# Fitting a nanobody to a DUF6538 protein

A tryptophan sits on a loop just beyond a helix in the target, a DUF6538 domain-containing protein from Pseudomonadota. The site around it is rich in arginine. All structures and outcomes here are inferred by computation, and none is measured.

Target sequence: MPKYLCREGSRFLFRRRVPDLLQDRLGCREIYRSLKTTVPKVARQRAAALFLASERVFAMAEVTELTDDDIRAAARHWLAQERWQET

Starting nanobody: DVQLVESGGGLVQPGGSLRLSCAYSGSISGLEEVDWYRQAPGKERELVAGIGIGRGGYADSTNYADSVKGRFTISRDSAKNTVYLQMNSLKPEDTAVYYCNADILRGLVERGYWGQGTQVTVSS

Structure prediction before any mutation:
Amino acid sequence: MPKYLCREGSRFLFRRRVPDLLQDRLGCREIYRSLKTTVPKVARQRAAALFLASERVFAMAEVTELTDDDIRAAARHWLAQERWQET
Amino acid sequence: DVQLVESGGGLVQPGGSLRLSCAYSGSISGLEEVDWYRQAPGKERELVAGIGIGRGGYADSTNYADSVKGRFTISRDSAKNTVYLQMNSLKPEDTAVYYCNADILRGLVERGYWGQGTQVTVSS
């Protein structure tokens, strides 16, 4: 399993450390989100999608002029969207 | 902490209907989603249906496992802090303990909370 894919009981989760320089801006040290599935194949697909989404979130947080609140709201929304679109 | 109480389970004949309720309370300000899972004897717990709480101009969203799509409907009454699962056209393979799960999001870290479950038995 990829390092960002983990299991908690019967549920699969995406887990990824937030880069040190972005932790204050994003207000957290990690991303930890349910993949909304108990099926390993679906979990792997959604985890890959969330990995790509988290890359976009980190890029936004590095270069944007938005407030921390706007960045955090957008991050929450984008990461939630990726775990629903493939069910 | 978050408390979840399921109710509405019982014994029903094939083709029958039941409505499950999941009442949630406590520190729910970060509630992002309420899901129903089920676990049949000797099987792993599986996701049945979920309702995502819409925020910032987004509508609630619903999702279903293929095995229940068209037969089960998830809904929410926010005034009562309750999520419902309407189960129609029930089959013996729907027999399981049904669990409610609430996802609370703090920043980008999600925590799940579980109820104690309610038994649904579909038998002739």
């Amino acid at each position: 399993m990829p390092k960002y894919l983990c299991r908690e009981g019967s549920r699969f989760l995406f887990r990824r450390r937030v880069p040190d320089l972005l932790q204050d801006r994003l207000g957290c040290r990690e991303i930890y989100r349910s993949l909304k599935t108990t099926v390993p194949k679906v979990a792997r697909q959604r985890a890959a999608a969330l990995f790509l989404a988290s890359e976009r979130v980190f890029a936004m947080a590095e270069v944007t002029e938005l407030t921390d609140d706007d960045i955090r709201a957008a991050a929450r929304h984008w990461l939630a969207q990726e775990r629903w679109q493939e069910t | 902490d978050v408390q979840l109480v399921e109710s509405g389970g019982g014994l029903v004949q094939p083709g029958g209907s039941l409505r499950l309720s999941c009442a949630y309370s406590g520190s729910i300000s970060g509630l992002e989603e309420v899901d129903w899972y089920r676990q049949a004897p000797g099987k792993e717990r599986e996701l049945v249906a979920g309702i995502g709480i819409g925020r910032g101009g987004y509508a609630d969203s619903t999702n279903y496992a293929d095995s229940v799509k068209g037969r089960f409907t998830i809904s929410r009454d926010s005034a009562k802090n309750t999520v419902y699962l309407q189960m129609n056209s029930l089959k013996p393979e729907d027999t399981a303990v049904y669990y409610c799960n609430a996802d609370i999001l703090r920043g980008l870290v999600e925590r799940g909370y579980w109820g104690q479950g309610t038994q649904v038995t579909v038998s002739s």

Numbering runs sequentially along each chain and follows no antibody scheme. Each step makes replacements in the baseline, the best nanobody so far, whose three binding loops are CDR1, CDR2 and CDR3.

## Step 1

What does L31S+L105V do to the starting design?

Result: Predicted binding is much weaker, with no reliable placement of the nanobody. In the baseline, CDR3's L105 rests against target R33 and R76, while CDR1's L31 has no consistent partner. A shorter valine may not reach those arginines, though either replacement could be responsible.

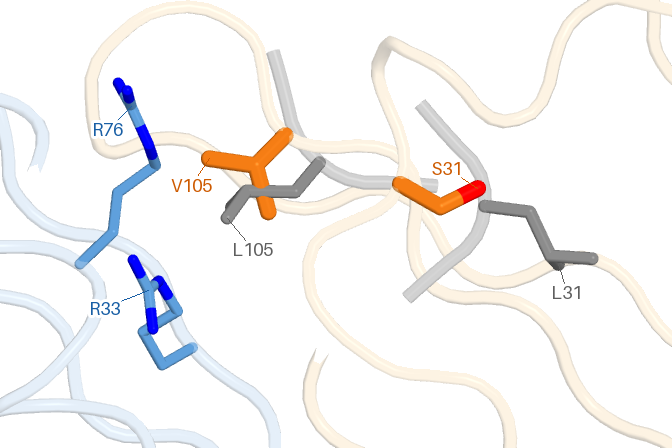
L105V and L31S are shown with target R33 and R76, with old side chains gray, new ones orange and target residues blue. Throughout, dashed lines are the polar contacts of just the one model drawn; some don't hold up in repeat predictions, and the text doesn't count them.

## Step 2

How does L31Y+Y58N+V109I fare?

Result: It ranks far worse, and its docking is uncertain. CDR2 loses Y58, the ring that lies against target H77. CDR3's V109, which touches target E30 and Y32, grows larger, as does binder residue 31. These effects cannot be separated.

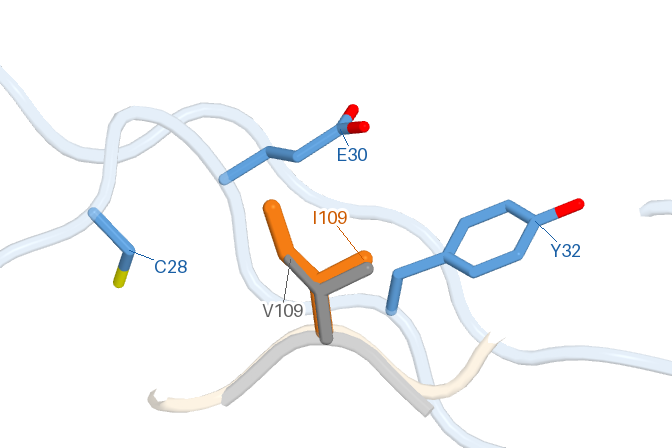
V109I is shown with target C28, E30 and Y32.

## Step 3

What happens with N101D+L105D in CDR3?

Result: The pair is predicted to diminish binding sharply, leaving no dependable pose. Binder N101 had hydrogen-bonded to target R11. Acids might seem suited to arginines, but aspartate at 105 gives up the nonpolar surface that leucine lays against target R33 and R76, a possible cost.

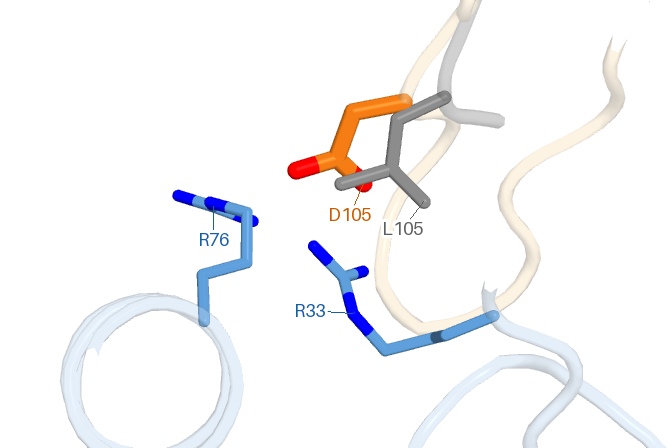
L105D is shown with target R33 and R76.

## Step 4

What is the effect of G52R+D103S?

Result: It ranks better and becomes the baseline. In CDR2, R52 adds packing and a hydrogen bond to the backbone at target A80, despite approaching the like-charged target R83. In CDR3, S103 trades salt bridges with target R11 and K36 for a hydrogen bond to K36. Binder N101 and E110 also lose their bonds to R11. The new contact at A80 may outweigh these losses, but neither replacement is tested alone.

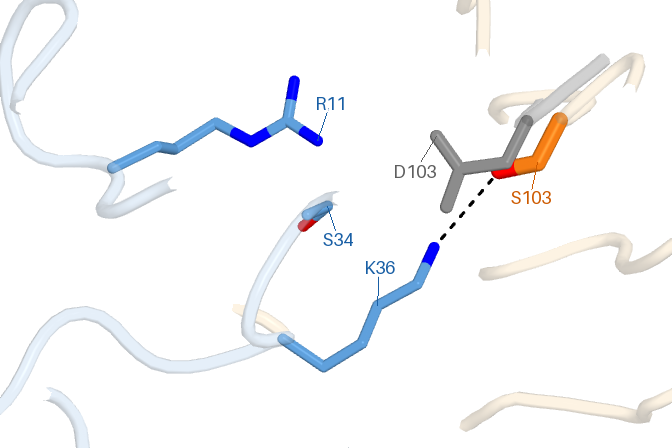
D103S is shown with target R11, S34 and K36.

## Step 5

How does CDR3 respond to V109T+E110R?

Result: The change is computed to be highly unfavorable, with no trustworthy pose. Binder E110 had formed salt bridges with target R33, K36 and R83, so arginine there probably meets repulsion. Threonine also makes position 109 more polar beside target Y32.

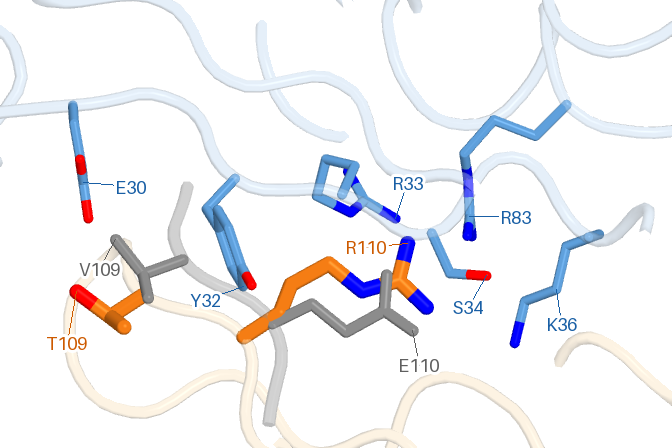
E110R and V109T are overlaid on the baseline pose with target E30, Y32, R33, S34, K36 and R83.

## Step 6

What does G50I do in CDR2?

Result: Predicted binding is weaker. Glycine only grazes target W84, whereas isoleucine packs against it, but binder E33 loses its hydrogen bond to that tryptophan. The branched side chain may be too bulky to add contact without disturbing its neighbors.

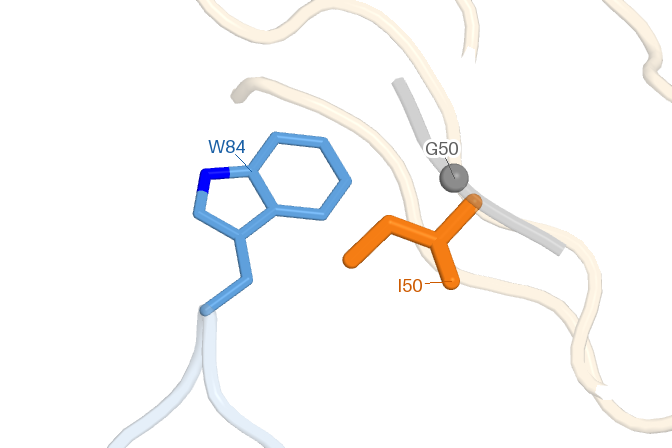
G50I is shown with target W84.

## Step 7

Where does L108H+V109R leave the design?

Result: It ranks far worse, and no convincing complex emerges. CDR3's L108 had nestled among target C28, I31, A75, R76 and L79, its backbone hydrogen-bonded to that of target Y32. This largely nonpolar pocket probably suits histidine poorly, although the arginine at 109 may share the blame.

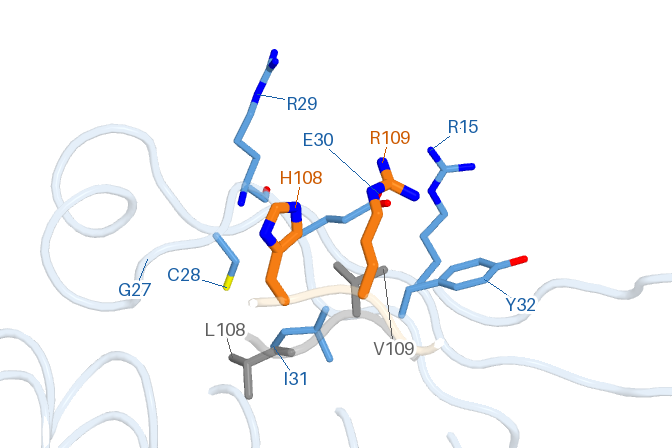
L108H and V109R are overlaid on the baseline pose with target R15, G27, C28, R29, E30, I31 and Y32.

## Step 8

What follows from S103R+E110N?

Result: Predicted binding is much weaker, and the pose is uncertain. Arginine replaces a serine that hydrogen-bonds to target K36, while asparagine removes the charge behind binder E110's salt bridges. Both make CDR3 more positive, a likely mismatch for this basic surface.

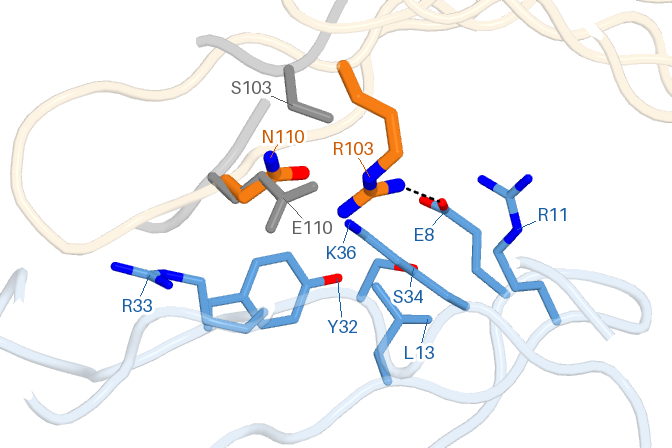
E110N and S103R are shown with target E8, R11, L13, Y32, R33, S34 and K36.

## Step 9

How does E33S in CDR1 compare with the baseline?

Result: It is predicted to boost binding and is carried forward. The glutamate had a salt bridge with target R83 and a hydrogen bond to target W84; serine instead hydrogen-bonds to target K36. Binder E32 gains a salt bridge with target R76, while binder L47 loses contact with W84. A small polar group may fit here more easily than a long acid.

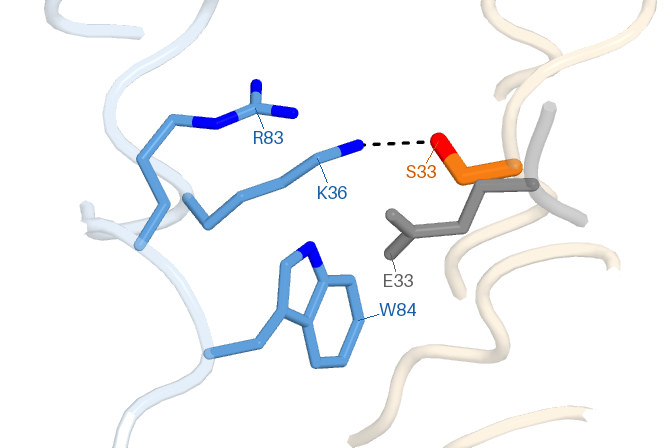
E33S is shown with target K36, R83 and W84.

## Step 10

What does G50A bring?

Result: The replacement is computed to be favorable and joins the baseline. Alanine's methyl group packs against target W84, which glycine hardly reaches. Binder D35 gains packing with target K36, though binder E32 loses its bridge to target R76. Comparison with isoleucine suggests room for only a small group, although step 6 had glutamate at binder position 33.

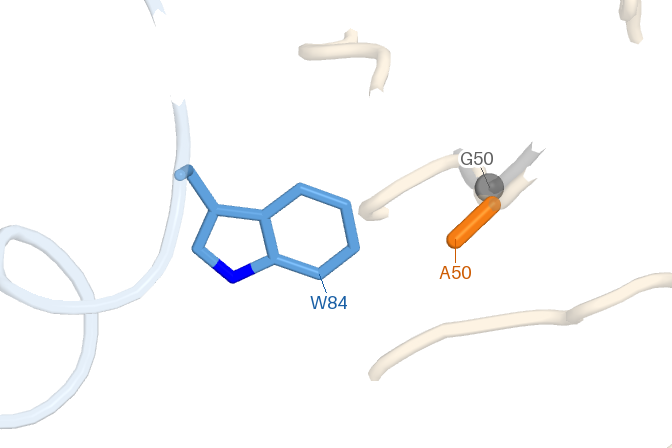
G50A is shown with target W84.

## Step 11

How does R52Y+N101L+G107Q rank?

Result: It ranks worse. Binder residue 52 leaves target A80 and W84 for K36. In CDR3, L101 packs against target R11, and Q107 reaches target C28, R72 and the L26 backbone, where the old residues made little contact. However, binder S33 and A50 both come away from W84, and binder E32 nears the like-charged target E82. Losing the packing around the tryptophan may outweigh the gains.

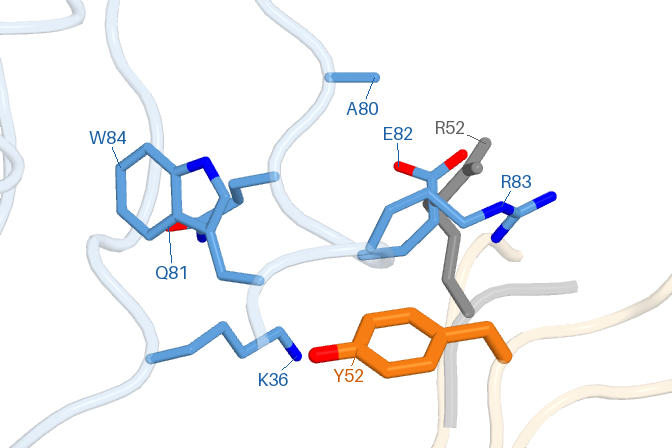
R52Y is shown with target K36, A80, Q81, E82, R83 and W84.

## Step 12

What comes of A50G+S103D+V109I?

Result: The combination is predicted to diminish binding greatly. Binder D103 regains salt bridges with target R11 and K36, and I109 keeps valine's partners, target E30 and Y32. But binder residues 50 and 33 stop packing against target W84, and binder Y37 leaves target T38. Removing alanine's methyl is a plausible contributor, given step 10.

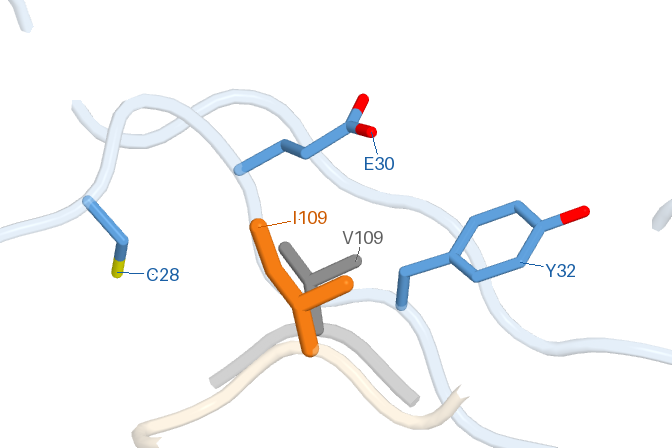
V109I is shown with target C28, E30 and Y32.

## Step 13

What do the conservative replacements E32Q+V109L do?

Result: They are computed to be strongly unfavorable, and the nanobody cannot be placed reliably. Glutamine removes the charge that pairs CDR1's E32 with target R33. Leucine reshapes the side chain against target E30 and Y32 and favors a strand backbone less than valine does. Either could matter.

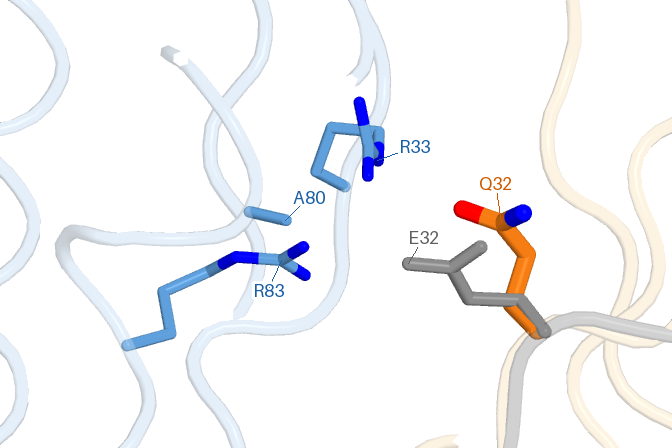
E32Q is overlaid on the baseline pose with target R33, A80 and R83.

## Step 14

How does the interface respond to A50F+G112R?

Result: Predicted binding is far weaker, and the pose shifts. Binder F50 lies against target R11 and E86 instead of W84, while binder S33 loses both K36 and W84. CDR3's R112 forms a salt bridge with target E8 but sits near the positive R11, which glycine only brushed. Excess bulk at 50 would fit step 6, though repulsion may contribute.

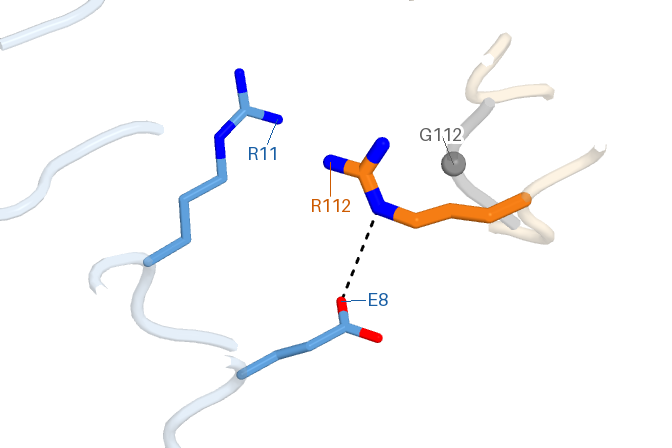
G112R is shown with target E8 and R11.

## Step 15

What is the outcome of S33D+R55K+S103D?

Result: It ranks far worse. Binder D33 forms salt bridges with target K36 and R83, and D103 with target R11 and K36, while CDR2's residue 55 has no lasting contact before or after. However, D33 lacks serine's packing against target W84, and binder R52 and L47 lose contacts with target A80 and T38, respectively. Extra salt bridges apparently cannot make up for a poorer fit.

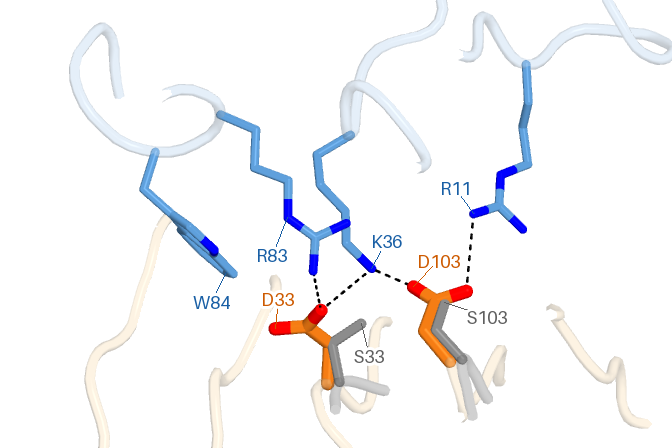
S33D and S103D are shown with target R11, K36, R83 and W84.

## Step 16

What about R52G+R55K+S103D?

Result: Predicted binding is stronger, making this the baseline. Glycine gives up arginine's packing on target A80 and W84, D103 bridges to target R11 and K36, and K55 has no steady partner. Binder E32 gains a salt bridge with target R83, and framework residues L47 and N63 gain contacts with target T38 and the R83 backbone, respectively.

Two replacements are shared with step 15, so the difference lies in keeping S33, removing R52, or both. D103 may work better without R52, which is also present in step 12.

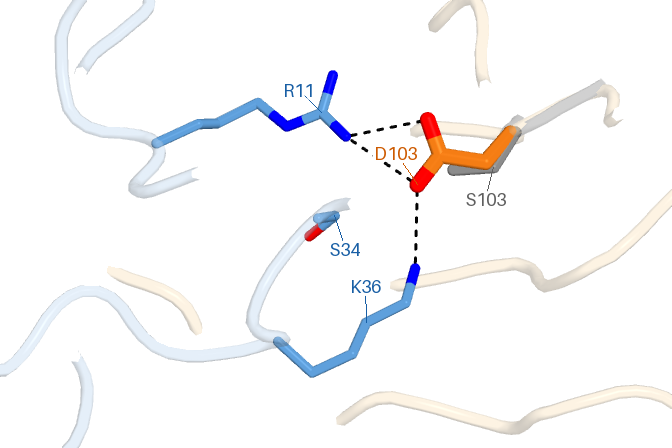
S103D is shown with target R11, S34 and K36.

## Step 17

How does S33Q+G52F+V109N perform?

Result: It is predicted to diminish binding severely, with no credible pose. Glutamine lengthens the side chain that contacts target K36 and W84, and phenylalanine adds bulk near W84. Asparagine puts a polar group where valine meets target E30 and Y32. Crowding and lost packing are both plausible.

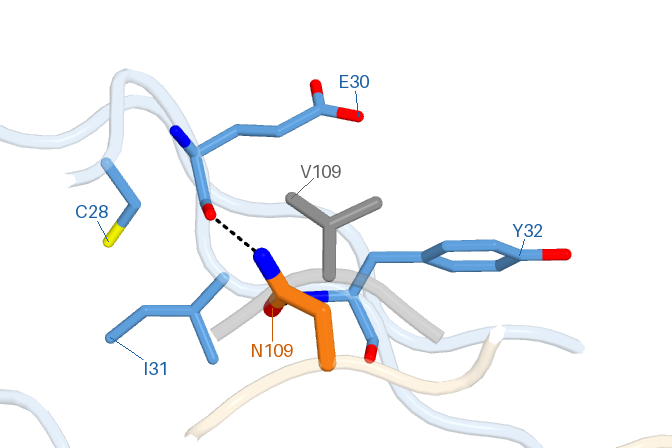
V109N is shown with target C28, E30, I31 and Y32.

## The best design

The design from step 16 ranks far better than the start and has a confidently predicted interface. Because positions 52 and 103 revert, it differs only by E33S+G50A+R55K.

Final nanobody: DVQLVESGGGLVQPGGSLRLSCAYSGSISGLESVDWYRQAPGKERELVAAIGIGKGGYADSTNYADSVKGRFTISRDSAKNTVYLQMNSLKPEDTAVYYCNADILRGLVERGYWGQGTQVTVSS

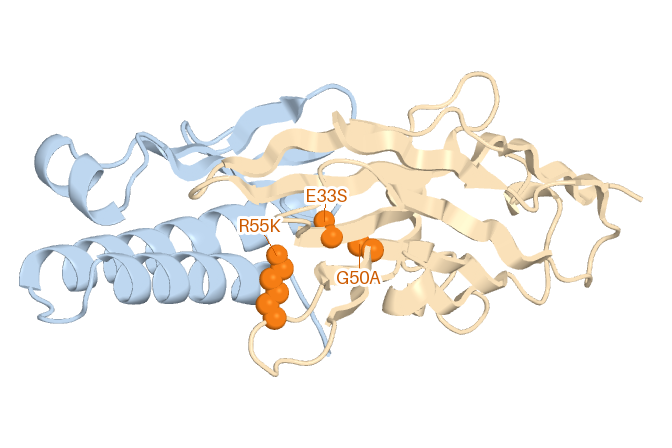
The final complex is shown with the target pale blue, the binder pale orange and side chains that differ from the start as orange spheres.

## What this target wants

The predictions favor small side chains around target W84: serine at binder position 33, which also hydrogen-bonds to target K36, and alanine at 50. These are the two gains shown by single replacements. K55 has no demonstrated benefit of its own.

The favored design meets target R11, R33, K36 and R83 with the binder's acids E32, D35, D103 and E110, although serine can serve at 103 alongside R52. Nonpolar CDR3 residues supply packing: L105 against target R33 and R76, L108 in the pocket by target I31 and L79, and V109 against target Y32. Every variant altering 105, 108, 109 or 110 ranks far worse, though always with several replacements at once. Binder Y58 and framework residues Y37, L47, N63 and W114 extend the interface.

The predictions argue against bulk at 50, added positive charge in CDR3, polar replacements for its leucines, and salt bridges gained at the expense of packing around target W84.